# Shaping a minibinder against a Paenibacillus DUF4145 protein

The target was a DUF4145 domain-containing protein from Paenibacillus, possibly just one domain of it. Its site was a largely helical surface with aliphatic, aromatic and charged side chains, and the binder was a helical protein of 87 residues.

Target sequence: MWISKANLNLNDLIDKQYLLYSALSRIYSCYDKISRYLANHYPEYSDIKYFQDFEKISTKSSMVNIIKEVLNDKQYKLLNELRNDIYHNLRAGALHGDEGLKYYNNYLFIIVFENTKKIFDLIEYLSIKSNHKVGRNEPCPCGSRLKYKKCCG

Starting binder: MDERELLPDKDLYDEVLDDYLKKAEDWFDDASEHGSPPEIKLFVFVFYFWDMIDDLLDNGEVPKKKIKKAIKFWRKEFKKFYKEELE

Backbone model:
Amino acid sequence: MWISKANLNLNDLIDKQYLLYSALSRIYSCYDKISRYLANHYPEYSDIKYFQDFEKISTKSSMVNIIKEVLNDKQYKLLNELRNDIYHNLRAGALHGDEGLKYYNNYLFIIVFENTKKIFDLIEYLSIKSNHKVGRNEPCPCGSRLKYKKCCG
Amino acid sequence: MDERELLPDKDLYDEVLDDYLKKAEDWFDDASEHGSPPEIKLFVFVFYFWDMIDDLLDNGEVPKKKIKKAIKFWRKEFKKFYKEELE
């Protein structure tokens, strides 16, 4: 049973799991939103759609190296596996009882939490790098190859 | 029968995930007004990342004030949990 914003049942292991999956889905999507930023801001990455597409980039730069370090990190890999396997996990959760649900909820929490640290590091890195103002005559960060004043300016 | 072979419906996955996201927005106000469980606090913190990434997408930068706010929220709400749960 889903609970309205005023009536959340905080003792229900299923309600806790729904919160954790919602956080998991949103934090996973943060990686893909970062990829959209990069595709819009760097013309050489304009064909990138998903965060995992950076595995195929052979260019050696500090940014690509940082992204590949995240892609190879254990906590990101676990997040990706859980996101891709949500359908299995929803059914498997029904089979495990209360102790299984408690263990699994703690597992979800740790993986999401560890990925919040990675997203935070990426945002800080990109924010420092992006503090350079885009000149009106410079290429637009959207990846259109138009001048900023003629596209997004 | 292998339960993994019963999973062809990706559209149902997407619908369930979208419903979770909508319901989580309703829970955001509750976490802001009360002492909330760690799961709600974690979900609220994820919204700060969404907001900062939207700033990056829209403006090419994240305001320094928003970064400091997220660090302050993280340290306040997760400091005790981080020390206790990671040991």

All the structures and binding effects we will see were computed, so however reasonable they look, none was measured. Each trial was built on the running best and compared with it.

## 1. E39D and F81I

We began with two binder substitutions. E39, in helix 3, lay against the target's K16 and L20, while F81, in helix 4, touched its F109.

The pair ranked worse, and the binder could no longer be placed reliably. Both side chains became smaller and may have fallen short of their partners, though we cannot tell which mattered.

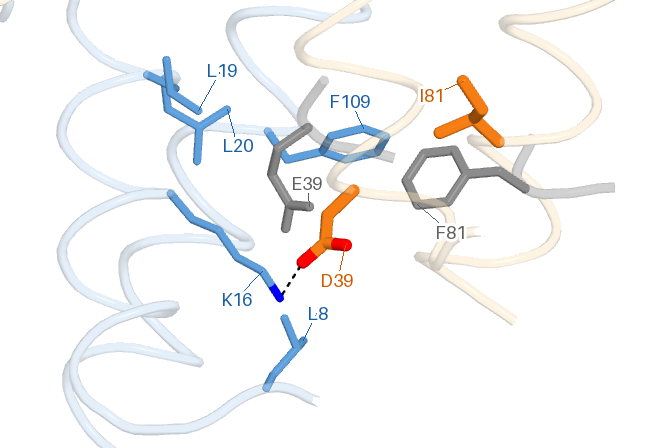
E39D and F81I with target residues K16, L19, L20 and F109, showing old side chains in gray, new ones in orange and the target's in blue. Each close-up shows one of several predicted models, with close polar atoms joined by dashes; some don't hold up in repeat predictions, and the text doesn't count them.

## 2. F47L

The binder's F47, in helix 3, rested against the target's R26, and here it became leucine.

The substitution was predicted to be neutral and was not kept. Leucine still reached R26, which suggested that this contact did not require an aromatic ring.

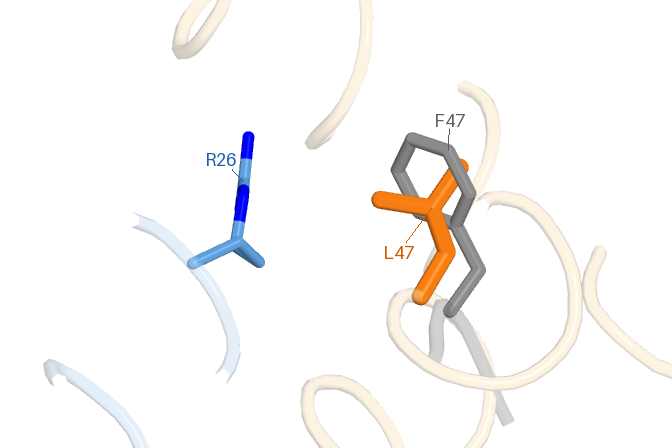
F47L with the target's R26.

## 3. F45H

Also in helix 3, the binder's F45 touched the target's T116. This trial replaced it with histidine.

Computed binding went down, and no dependable model of the complex emerged. Histidine is smaller and more polar, so it may have weakened nonpolar packing, either at the interface or within the binder.

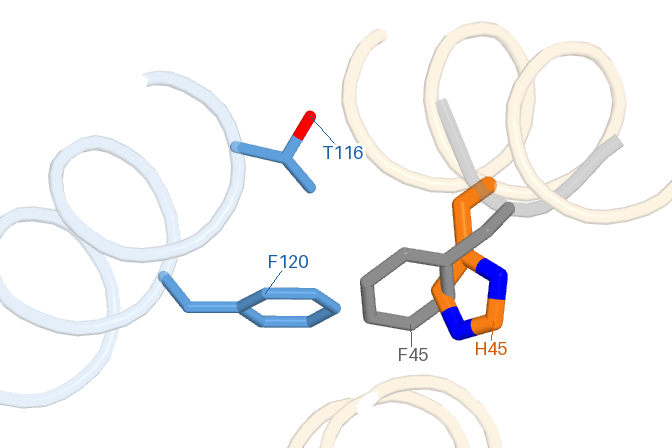
F45H with the target's T116 and F120.

## 4. P38L

Near the start of helix 3, the binder's P38 sat against the target's F109. It was exchanged for leucine.

The ranking hardly moved, and proline stayed. The binder shifted on the target, but leucine also met F109, so either nonpolar side chain seemed adequate there.

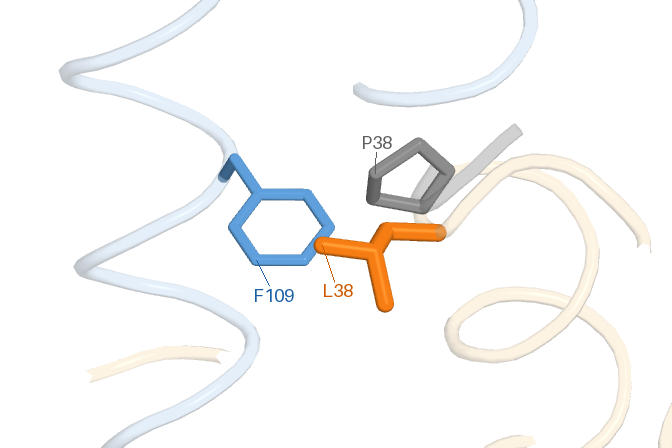
P38L with the target's F109.

## 5. L21K and V46A

The binder's L21, in helix 1, had no consistent partner on the target, whereas V46, in helix 3, touched the target's R26 and I27. They became lysine and alanine.

The predicted effect was neutral, and neither was retained. K21 stayed off the interface, and A46 met the target's A23 and I27 as the binder repositioned. Binder W50 traded its packing against the target's S29 for a hydrogen bond, and binder I67 left the target's F120. Gains and losses may have cancelled.

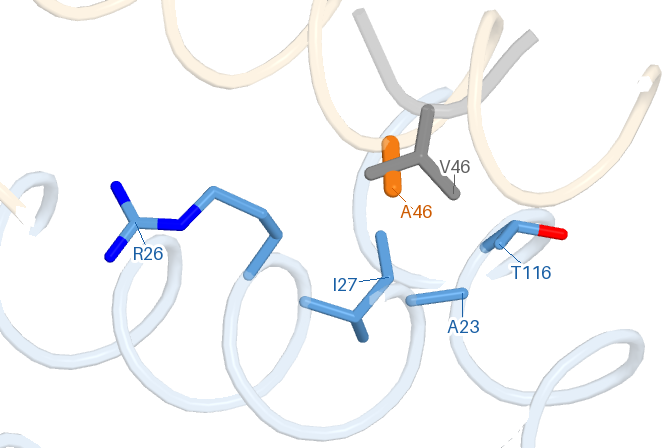
V46A with the target's A23, R26, I27 and T116.

## 6. L42Y

The binder's L42, in helix 3, nestled among the target's F109, V112 and F113. Tyrosine took its place.

This design ranked lower, with its position on the target left uncertain. A larger, rigid ring tipped with a hydroxyl probably fitted poorly in that nonpolar cluster.

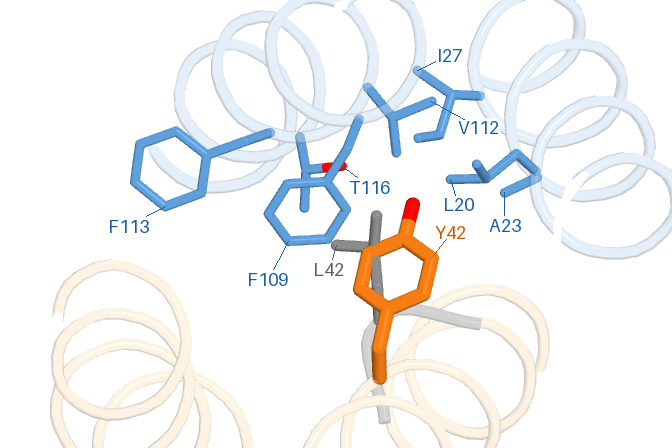
L42Y among target residues including F109, V112, F113 and T116.

## 7. F43Y and I71Q

The binder's F43, in helix 3, covered the target's S22 and A23, and I71, in helix 4, touched its F120. They became tyrosine and glutamine.

Computed binding went up, making this the running best. Y43 kept the old contacts, and also leaned on the target's R26 and hydrogen-bonded to it. Q71 stayed against F120 while forming a hydrogen bond to the target's E124. F120 also gained the binder's A70 and W74 as neighbors and lost I67.

Each substitution added a polar partner while preserving its packing. That is a plausible explanation, but we cannot divide the credit between them.

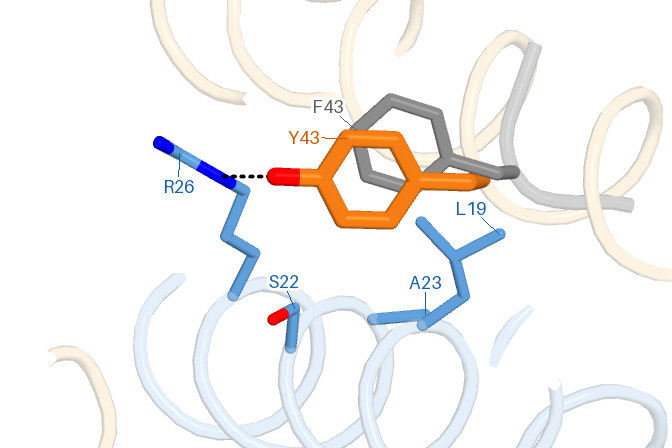
F43Y with the target's L19, S22, A23 and R26.

## 8. L42I

In the running best, the binder's L42 touched the target's F109, V112, F113 and T116. Here it became its isomer, isoleucine.

The predicted effect was negative, so leucine remained. I42 held on to the nonpolar cluster but lost T116. Binder W74 also left the target's F120, although the backbone of binder V62 gained a hydrogen bond to the target's S127. Taken with tyrosine, this suggested a pocket sensitive to shape, since isoleucine has leucine's size but branches closer to the backbone.

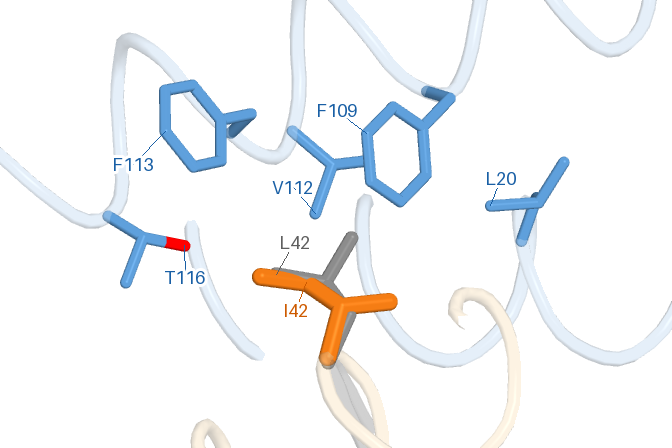
L42I with the target's L20, F109, V112, F113 and T116.

## 9. P37L and A70K

The binder's P37, in the loop before helix 3, touched the target's L8 and L10, and A70, in helix 4, touched its F120. They became leucine and lysine.

Together they were predicted to be deleterious, and the model gave no trustworthy placement. Losing proline may have loosened the loop, or a long, charged lysine may have crowded F120. The trial did not separate these possibilities.

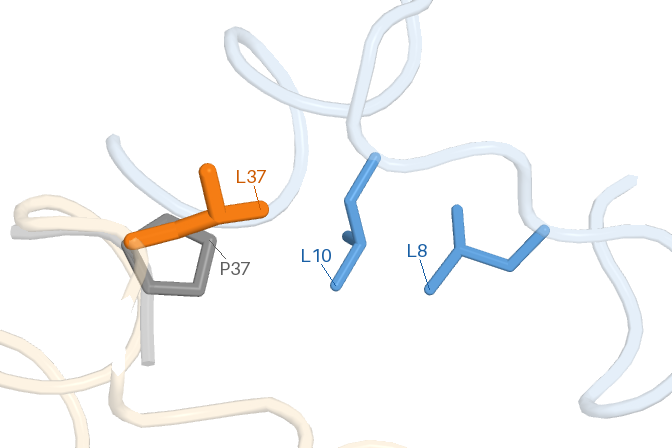
P37L with the target's L8 and L10.

## 10. D54Y

The binder's D54, in helix 3, formed a salt bridge with the target's K33. This trial put tyrosine there.

Down went computed binding, and the arrangement of the complex became doubtful. Tyrosine cannot supply aspartate's negative charge, so the likely cause was the missing ion pair, perhaps compounded by the ring's bulk.

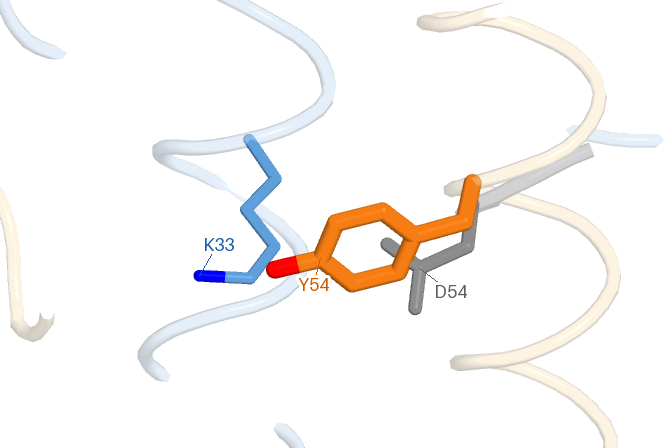
D54Y with the target's K33.

## 11. Y13H

The binder's Y13, in helix 1, had no lasting contact with the target at this stage. It was replaced by histidine.

The design ranked about level with the running best and was set aside. The binder moved, but H13 found no regular partner either, which probably explains the lack of effect.

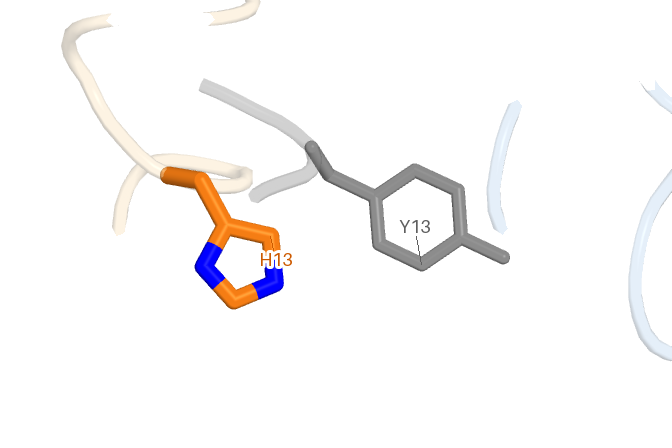
Y13H with the old binder overlaid on the new pose and no target residue near enough to draw.

## 12. W50D

The binder's W50, in helix 3, spread across the target's R26, S29, C30 and K33. It became aspartate.

The substitution was predicted to be beneficial and joined the running best. The binder shifted, and D50 formed salt bridges with both R26 and K33. Tryptophan had offered a broad surface, but between two positive side chains a small negative one was apparently the better match.

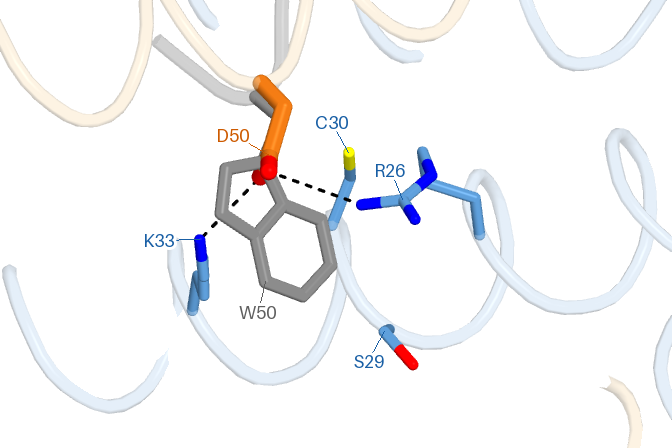
W50D with the target's R26, S29, C30 and K33.

## 13. P38M and I53E

At one end of helix 3, the binder's P38 touched the target's F109. Farther along, I53 sat among the target's C30, K33, I34 and I123. They became methionine and glutamate.

This pair ranked far worse, and no credible placement was found. Glutamate was the likelier culprit, because it brought charge into a mostly nonpolar pocket despite the nearby K33. Position 38 had also tolerated leucine earlier, though methionine was never tested alone.

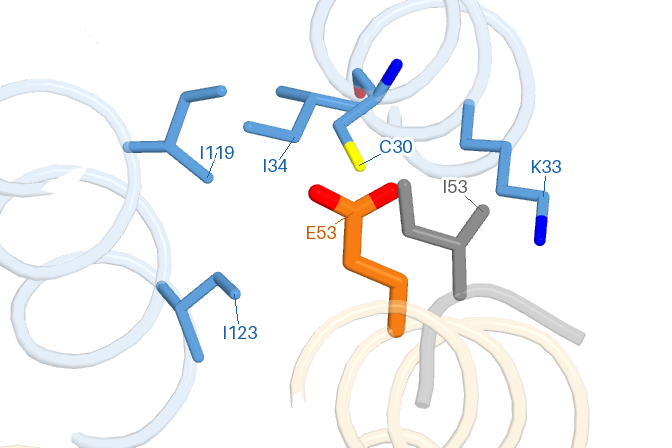
I53E with the target's C30, K33, I34, I119 and I123.

## 14. F47Y and L56Y

Two residues of the binder's helix 3 became tyrosine: F47, which touched the target's R26, and L56, which touched its Y37, L126 and S127.

The result ranked lower, and both were dropped. Y47 still lay against R26. Y56 met I123 and L126 and hydrogen-bonded to the backbone of S127, but lost Y37, while binder V16 lost the target's W2. The new bond may not have repaid the altered packing, although either substitution could have been responsible.

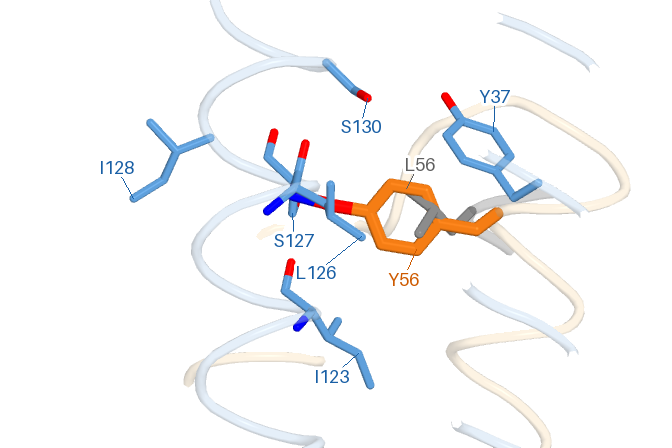
L56Y with target residues including Y37, I123, L126 and S127.

## 15. L7F and E77L

The binder's L7, in a loop, touched the target's S22, and E77, in helix 4, only grazed its F113. They became phenylalanine and leucine.

Computed binding was essentially unchanged, and the running best stood. Neither new residue engaged the target consistently. As the binder shifted, its E39 gained a hydrogen bond to the target's N105, and its F49 and M52 reached the target's C30 and F120. Meanwhile binder V16, L42 and Y43 lost the target's W2, F113 and A23, respectively, in what looked like an even trade.

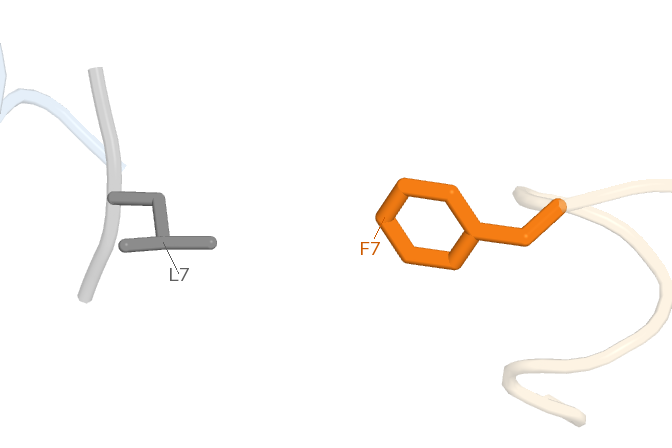
L7F with the old binder superimposed on the new pose and no target residue within drawing range.

## 16. F47V

The binder's F47 still rested on the target's R26, now with Y43 and D50 nearby. This time it became valine.

The design ranked higher and became the running best. V47 kept the R26 contact, and binder V16 picked up the target's A6. A compact side chain may have left more room for R26 to meet its polar partners. Leucine had been neutral, though before those partners arrived, and tyrosine had been part of a lower-ranked pair. The contacts alone did not settle the reason.

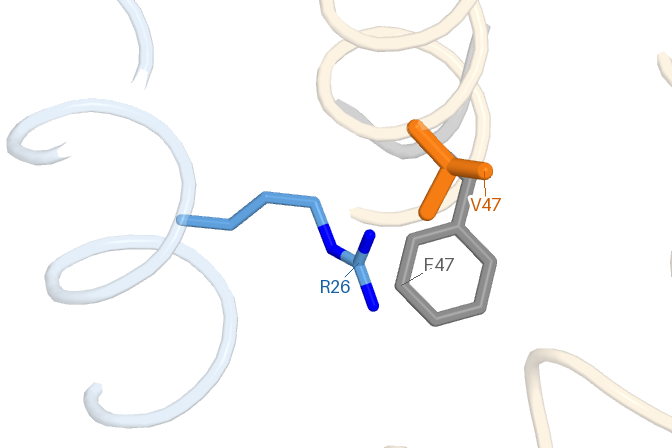
F47V with the target's R26.

## 17. A24Y and E77F

Neither the binder's A24, in helix 1, nor its E77, in helix 4, had a persistent target contact in the running best. They became tyrosine and phenylalanine.

The predicted effect was positive, and both were carried forward. Y24 remained off the interface, but F77 settled against the target's F113. Binder W74 and F78 also gained the target's T116 and K117, respectively. An aromatic ring may have reached F113 where glutamate and leucine could not hold it, though a contribution from Y24 within the binder remained possible.

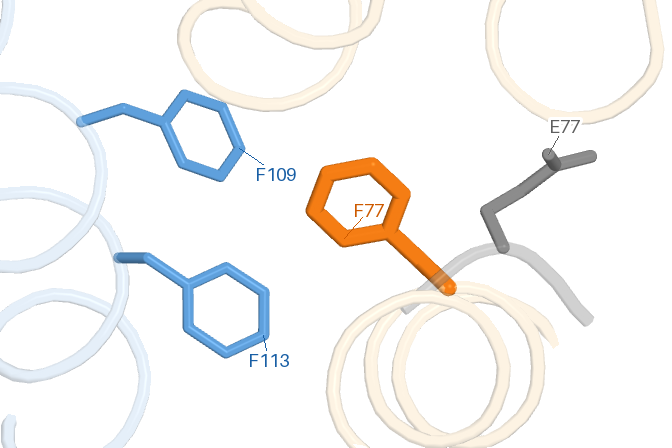
E77F with the target's F109 and F113.

## What the predictions favored

The design from trial 17 was the overall best, carrying A24Y, F43Y, V47 in place of F47, W50D, I71Q and E77F. It ranked far better than the start, with a confidently modelled interface.

Final binder: MDERELLPDKDLYDEVLDDYLKKYEDWFDDASEHGSPPEIKLYVFVVYFDDMIDDLLDNGEVPKKKIKKAQKFWRKFFKKFYKEELE

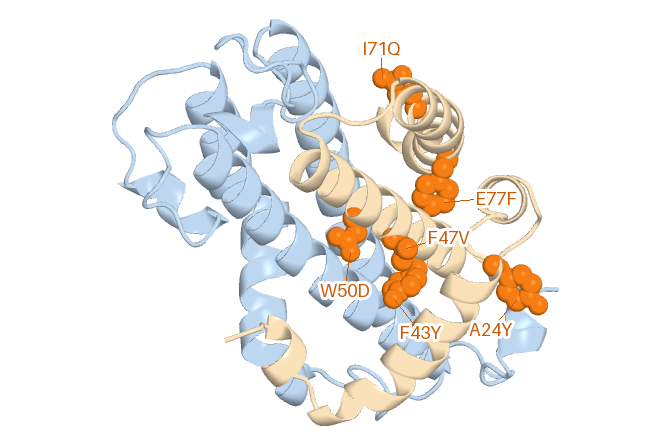
The whole final complex, with the target in pale blue, the binder in pale orange and side chains that differ from the start as orange spheres.

Binder helices 3 and 4 carried most of the interface, while helix 1 added contacts that included a salt bridge from its D18 to the target's R26.

Against the target's basic R26 and K33, the predictions favored aspartates at binder positions 50 and 54 and a compact valine at 47. Tyrosine at 43 and glutamine at 71, favored as a pair, combined packing with hydrogen bonds to the target's R26 and E124.

Against the nonpolar surface around the target's F109, F113 and F120, they favored leucine at binder position 42, phenylalanine at 45, and a helix 4 face bearing W74, F77, F78 and F81. Binder I53 and L56 continued the packing toward the target's I34 and Y37.

The predictions argued against reshaping position 42, putting histidine at 45 or swapping the acid at 54 for a ring. On evidence from paired substitutions only, they also discouraged charge at 53 or 70, tyrosine at 56, smaller residues at 39 and 81, and loss of the proline at 37. Overall, they favored closely fitted nonpolar side chains on the target's hydrophobic patches and acids facing R26 and K33.